User: What surface does this minibinder cover on Prp, the ribosomal processing cysteine protease of Erysipelothrix sp.?

Target: MISVIFNKQDDKFVSMTVTGHANFDDLGEDVVCAGVSSIIFGALNGFDELAKDNFDIVVTENLITVNVLESVCISDKLLSFVHLQLKTVEQQYSDNIGITIMEV

Starting binder: MTPAERREARRQIEGLVERFRENLAEFLREGDDPELLLEFLRAFMRSPRAKEILRRAAERSALAGMPPEFFEAVYRLLEEAVRQ

In silico complex, binder last:
């Protein structure tokens, strides 16, 4: 199971934290987990190419964190899109992915 | 994986792709800056890590008799969105 936590502040997304797979390399167990991981890594590339200075991205073996350095419209819009796509997967595959939104 | 499980997985994937299309269309209609979202999707599709994940999953799915079409459909959907 992949766990994704989004934090919101003042009704804007300010972070995304992903856990639940050792190093994210063991995807042979199901197709849904591979799809979720591809969404996440695609998004990381998009954040890096379009808004590198607005995000602090850390990728480790067991953890991915994306923190918004400046809460502006572009950062919120991109995180909102990623949240919607992941939520769409969760609605059908709730055993494979869990998404939580926290207000901070 | 049984033939029945394979058919159900294919059906679920097709439904998921259709919902992704609807979500994308909604974001493009509602956005103040649809060119930003399109550029994000182009960068999204260029991810070497995401491509490698999908390639490995497709190989394992073929070996397990699962439909690899999910991974192609996701990228085809994104390509259609950015073509405009």
């Amino acid at each position: 199971m992949i766990s994704v936590i989004f934090n919101k502040q003042d009704d804007k997304f300010v972070s995304m934290t992903v856990t639940g797979h050792a190093n994210f390399d063991d995807l042979g167990e199901d197709v849904v987990c591979a799809g979720v991981s591809s969404i996440i890594f695609g998004a990381l590339n998009g954040f890096d190419e379009l808004a590198k200075d607005n995000f602090d991205i850390v990728v480790t073996e067991n953890l991915i964190t994306v923190n918004v350095l400046e809460s502006v419209c572009i950062s919120d819009k991109l995180l909102s899109f990623v949240h919607l796509q992941l939520k769409t997967v969760e609605q059908q595959y709730s055993d494979n992915i869990g998404i939580t939104i926290m207000e901070v | 994986m049984t033939p029945a499980e394979r058919r159900e997985a294919r059906r679920q994937i097709e439904g998921l792709v259709e919902r992704f299309r609807e979500n994308l269309a909604e974001f493009l209609r509602e956005g103040d800056d649809p060119e930003l979202l399109l550029e994000f999707l182009r960068a999204f599709m260029r991810s070497p890590r995401a491509k490698e994940i999908l390639r490995r999953a497709a190989e394992r799915s073929a070996l397990a008799g699962m439909p690899p079409e999910f991974f192609e459909a996701v990228y085809r959907l994104l390509e259609e969105a950015v073509r405009q």

Advisor: A mostly helical one. Binder helix 1 follows the target from Ser80 to Tyr93, helix 2 covers a hydrophobic patch around Leu50 and Phe81, and helices 3 and 4 lie toward Phe41 and Val31. All structures and binding effects here are computed from models, not measured.

User: Say we change binder proline 67 to tyrosine. Gain, loss, or no real change?

Advisor: A large predicted gain, making this the parent, the design that further changes build on. Pro67, in helix 4, has no steady target contact. Tyrosine hydrogen-bonds to the backbone of target Val31 and rests against Val31 and Gly35, where glycine's missing side chain probably leaves room for a ring. Helix 1 contacts also shift.

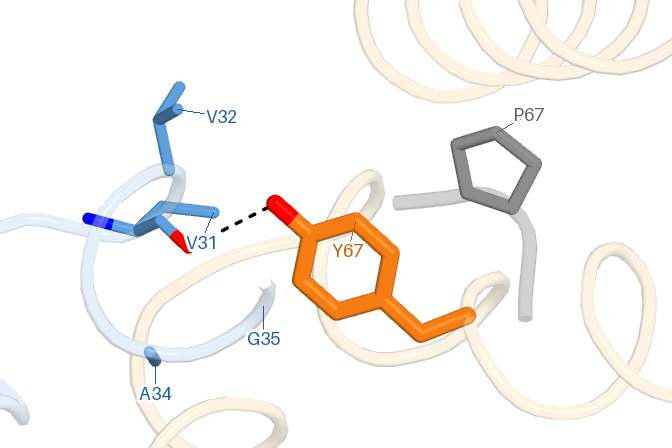
Proline 67 (gray, overlaid on the new pose) to tyrosine (orange), with target Val31 and Gly35 (blue). Each close-up shows one of several predicted models, with close polar atoms joined by dashes; the description keeps to bonds found in a majority of the models.

User: Does leucine 41 to phenylalanine damage binding?

Advisor: It doesn't; predicted binding improves, and this becomes the parent. The helix 2 leucine only grazes target Gln85, whereas phenylalanine lies against target Phe81. Pairing aromatic rings plausibly gives a snugger fit.

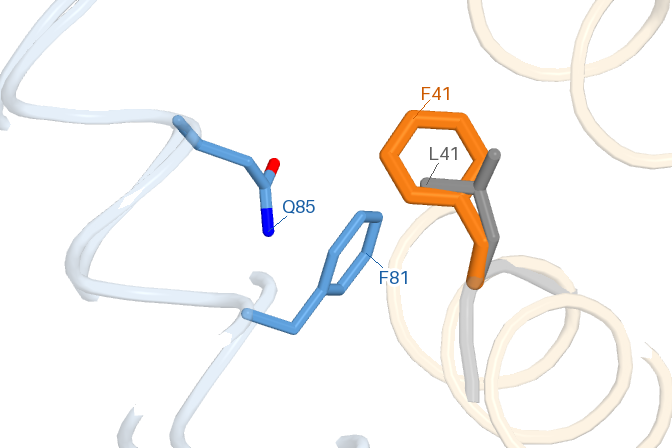
Leucine 41 to phenylalanine, with target Phe81 and Gln85.

User: What's the outcome of leucine 37 to alanine?

Advisor: No meaningful predicted shift, so the parent stays. Both side chains reach target Phe81 from helix 2, suggesting that leucine's extra bulk is dispensable.

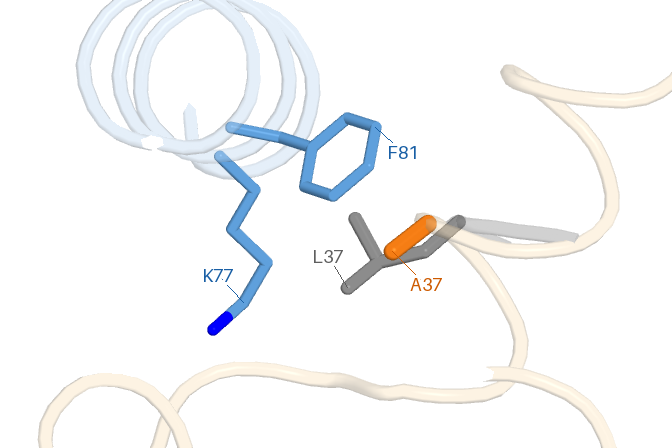
Leucine 37 to alanine, with target Lys77 and Phe81.

User: Would the arginine 60 to methionine variant bind better or worse than the parent?

Advisor: Neither; it is predicted to be about the same and is not kept. Arginine, in helix 3, skims target Gly28. Methionine meets target Val31, but binder Leu63 loses that contact, so one hydrophobic contact may simply replace another.

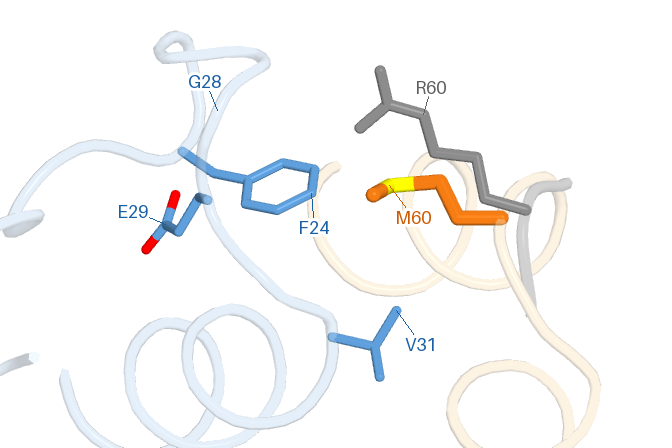
Arginine 60 to methionine, with target Gly28 and Val31.

User: In which direction do arginine 46 to tyrosine and alanine 50 to proline push binding?

Advisor: Downward, by prediction, so both are dropped. Tyrosine forfeits helix 2's salt bridge to target Glu49 and finds no steady partner. Proline keeps alanine's contact with target Ser38 but, lacking a backbone amide hydrogen, may strain helix 3. Binder Ser47 also loses its hydrogen bond to the backbone of target Phe41. Either change could be responsible.

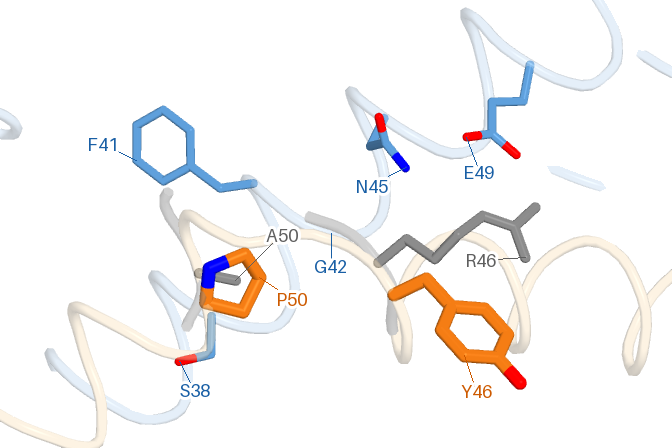
Arginine 46 to tyrosine and alanine 50 to proline, with target Ser38 and Glu49.

User: Say we change binder phenylalanine 41 to methionine and phenylalanine 44 to leucine. Gain, loss, or neither?

Advisor: No real predicted change, and the parent stands. In helix 2, methionine still meets target Phe81, while leucine keeps target Gly42 but loses Ile39, Ala43 and Gln85. Binder Tyr67 trades target Val31, hydrogen bond included, for Ile39, which may compensate.

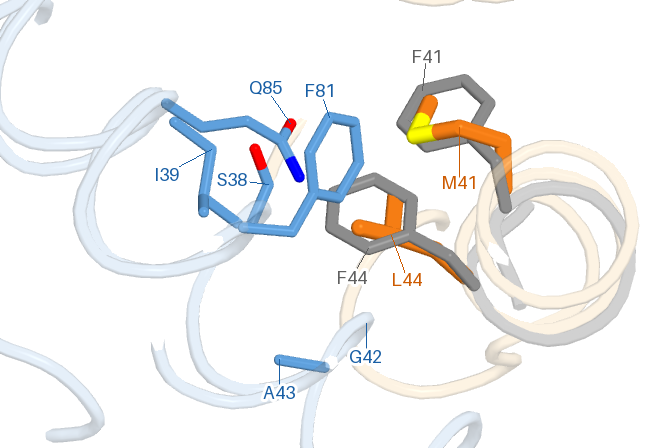
Phenylalanine 41 to methionine and phenylalanine 44 to leucine, with target Ile39, Gly42 and Phe81.

User: Assess whether aspartate 32 to asparagine damages binding.

Advisor: It doesn't; modelled binding is stable, and the parent remains. This loop residue goes from brushing target Lys77 to hydrogen-bonding with it, while binder Leu36 loses contact with that lysine, perhaps an even exchange.

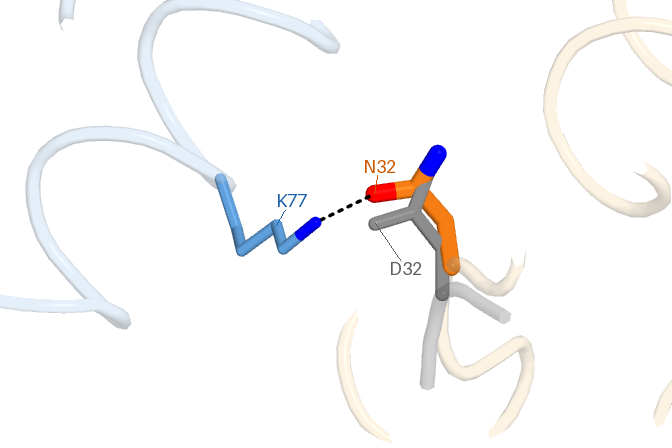
Aspartate 32 to asparagine, with target Lys77.

User: What's the outcome of isoleucine 53 to phenylalanine?

Advisor: A predicted reduction, so isoleucine stays. From helix 3 it sits against target Ala34, Ser37 and Phe41. Phenylalanine gives up Ala34 and extends to the target loop at Phe24, Asp25 and Leu27. Despite touching more, the ring may be too bulky for this partly polar corner.

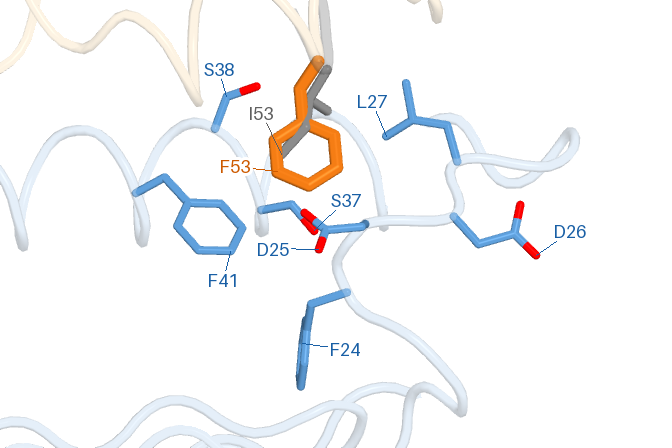
Isoleucine 53 to phenylalanine, with target Phe24, Asp25, Leu27 and Phe41.

User: Would phenylalanine 44 to histidine plus isoleucine 53 to leucine bind better or worse?

Advisor: About the same in the prediction, so neither is kept. Histidine retains target Gly42 and hydrogen-bonds to the backbone of Ser38, but loses Ile39, Ala43 and Gln85. Leucine holds target Ser37 and Phe41 without Ala34. The new polar contact may offset lost packing.

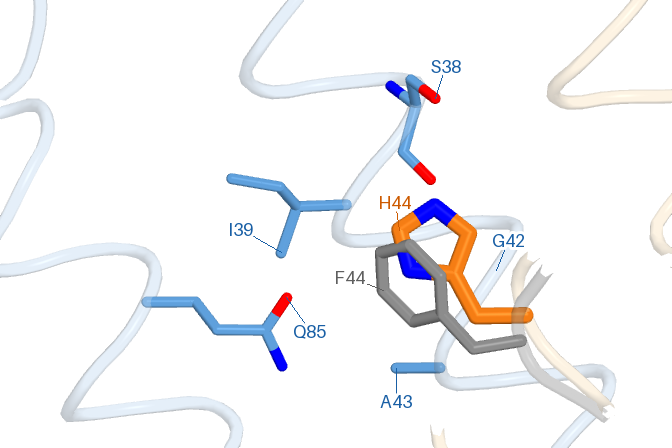
Phenylalanine 44 to histidine, with target Ser38 and Gly42.

User: Which way does glycine 15 to leucine push binding?

Advisor: Nowhere; predicted binding stays put, as does the parent. Leucine leans from helix 1 onto target Gln92, which glycine hardly reaches, but binder Leu16 loses target Tyr93, possibly cancelling any benefit.

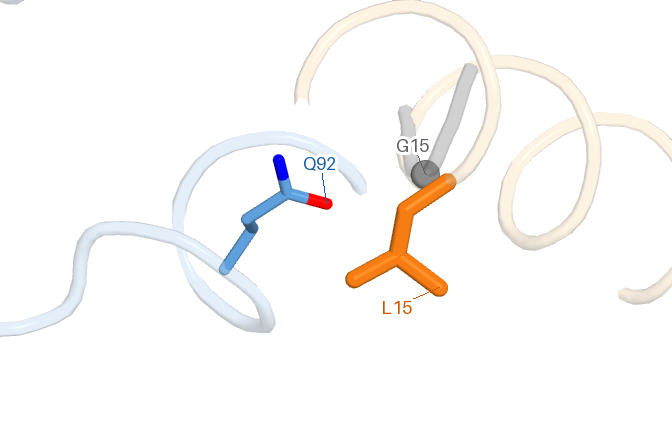
Glycine 15 to leucine, with target Gln92.

User: Say we combine leucine 16 to aspartate with isoleucine 53 to leucine. Gain, loss, or neither?

Advisor: A predicted loss, and the pair is discarded. Leu16, in helix 1, lies against target Thr88, Gln92 and Tyr93. Aspartate keeps only Tyr93, with a hydrogen bond, and the backbone bonds from binder positions 12 and 16 to Gln92 disappear. Leu53 swaps target Ala34 for Leu27. Since Leu53 is tolerated alongside His44, a charge replacing hydrophobic packing at position 16 is the likelier cause, though neither change is isolated.

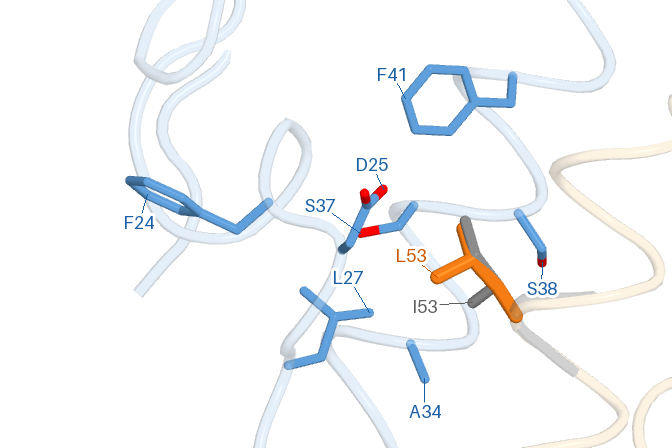
Isoleucine 53 to leucine, with target Leu27, Ser37 and Phe41.

User: Does glutamine 12 to serine damage binding?

Advisor: It does; predicted binding suffers, so glutamine stays. This helix 1 position keeps its backbone hydrogen bond to target Gln92 but loses both packing and hydrogen bonding with target Tyr93. Serine is polar too, but apparently too short.

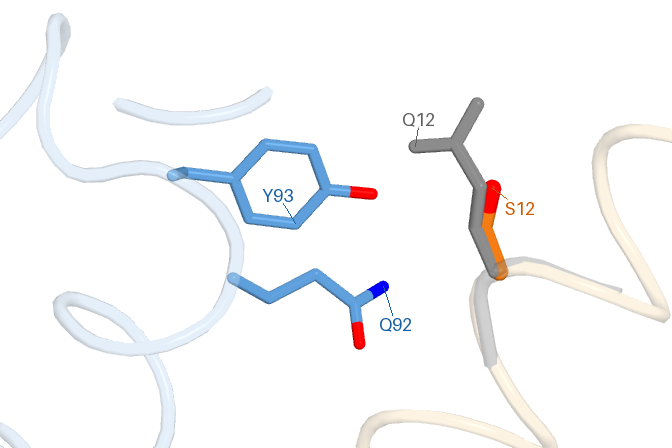
Glutamine 12 to serine, with target Gln92 and Tyr93.

User: What's the outcome of leucine 37 to alanine with phenylalanine 44 to glutamine?

Advisor: A predicted improvement, and both enter the parent. Alanine still touches target Phe81. Glutamine preserves the packing against target Gly42 and Ala43 and adds hydrogen bonds to Gln85 and the Ile39 backbone. Its amide can both donate and accept, satisfying polar groups that a phenyl ring cannot. Ala37 alone is neutral, which points to glutamine, although the two may cooperate.

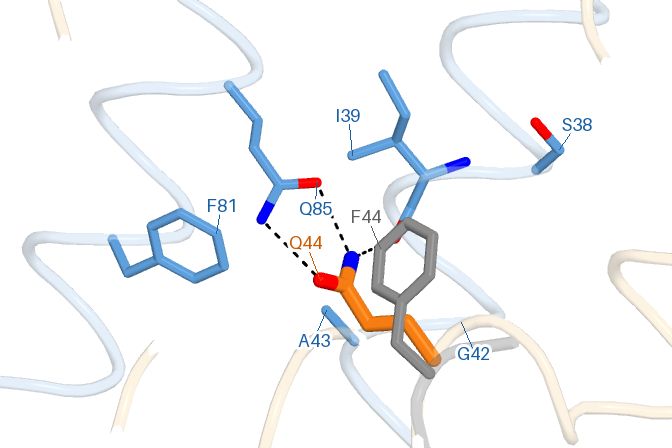
Phenylalanine 44 to glutamine, with target Ile39, Gly42, Ala43 and Gln85.

User: Would phenylalanine 27 to tyrosine bind better or worse than this parent?

Advisor: Neither, by prediction, so phenylalanine remains. Both rings reach from helix 1 to target Ser80, Phe81 and Leu84, and the added hydroxyl gains no hydrogen bond to the target.

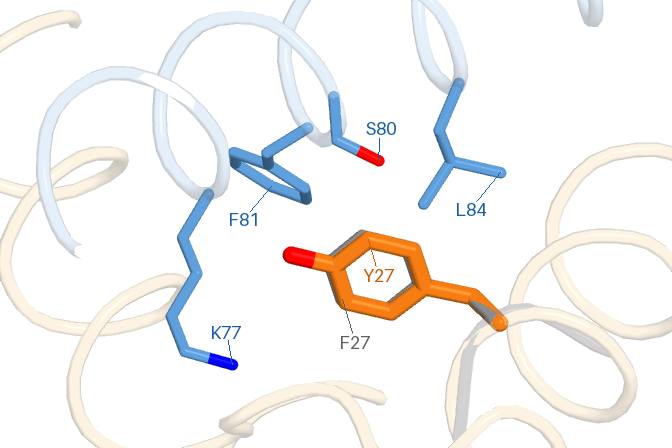
Phenylalanine 27 to tyrosine, with target Ser80, Phe81 and Leu84.

User: In which direction does phenylalanine 40 to alanine push binding?

Advisor: Nowhere; computed binding holds, and the parent is unchanged. This helix 2 ring contacts target Ala43, Gly46, Phe47, Leu50, Leu78, Phe81 and Val82, while alanine keeps only Phe81. New hydrogen bonds from binder Gly31 and Asp32 to target Lys77 and Ser80 may compensate, but the contacts don't fully explain the tolerance.

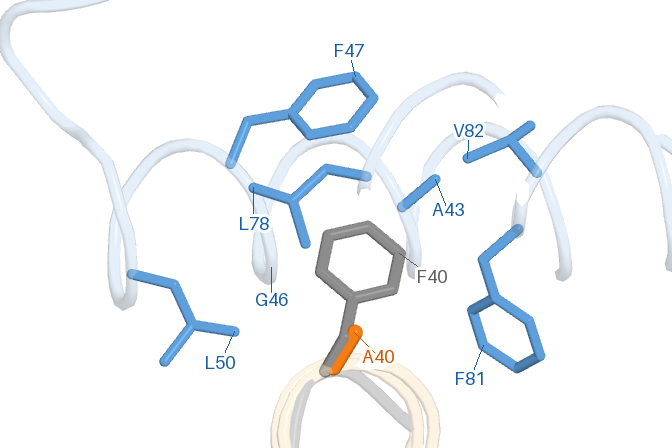
Phenylalanine 40 to alanine, with target Phe47, Leu50, Leu78 and Phe81.

User: Say we change binder alanine 43 to serine and arginine 49 to glycine. Gain, loss, or neither?

Advisor: No real predicted change, so neither carries forward. Serine, in helix 2, keeps alanine's contacts with target Asn45 and Glu49 and adds hydrogen bonds to both and to the Gly46 backbone. Glycine, in helix 3, loses arginine's salt bridge to target Asp25 and its contact with target Phe41. The effects may cancel, or both be small.

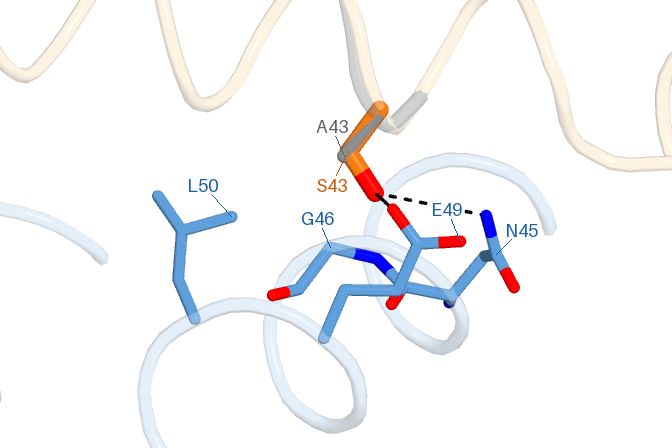
Alanine 43 to serine, with target Asn45, Gly46 and Glu49.

User: Assess whether leucine 63 to valine damages binding.

Advisor: It doesn't; predicted binding is stable, and the parent stays. Leucine, in helix 4, only brushes target Val31, Val32 and Tyr93. Valine settles against Val31 as binder Ser61 loses it, suggesting little net packing is gained.

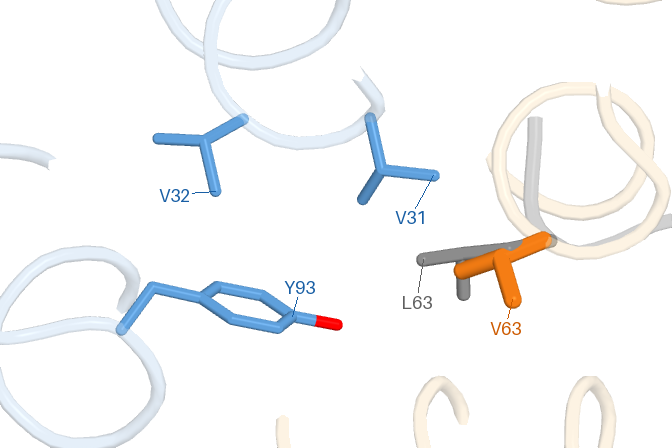
Leucine 63 to valine, with target Val31, Val32 and Tyr93.

User: Which design is best overall?

Advisor: The one combining proline 67 to tyrosine, leucine 41 to phenylalanine, leucine 37 to alanine and phenylalanine 44 to glutamine. It is predicted to bind far better than the start.

Final binder: MTPAERREARRQIEGLVERFRENLAEFLREGDDPELALEFFRAQMRSPRAKEILRRAAERSALAGMYPEFFEAVYRLLEEAVRQ

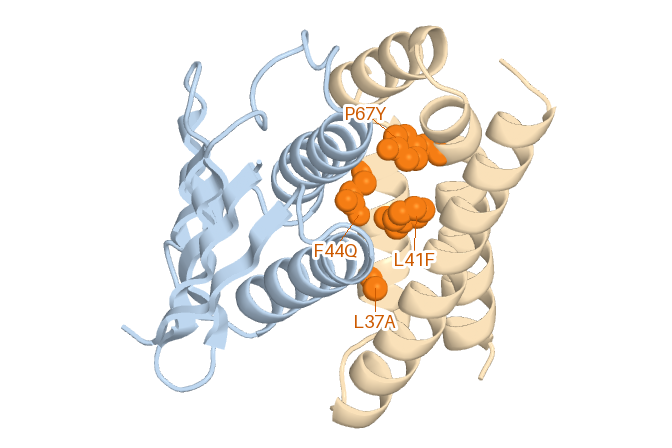
The final complex, with the target pale blue, the binder pale orange and the changed side chains as orange spheres.

User: What does this target want from a binder?

Advisor: The predictions favor tyrosine at binder position 67 against target Val31 and Gly35, and phenylalanine at 41 against target Phe81. With alanine at 37, they favor glutamine at 44, hydrogen-bonding to target Gln85 and the Ile39 backbone. They also favor keeping the binder's long, polar Gln12 and probably its hydrophobic Leu16 beside target Tyr93, plus a medium aliphatic side chain at 53.

They disfavor serine at binder position 12, phenylalanine at 53, Asp16 paired with Leu53, and Tyr46 paired with Pro50. Extra contacts at 15, 32, 60 and 63 bring no predicted gain, and even the well-packed Phe40 is replaceable, so how much a side chain touches is a poor guide to its worth.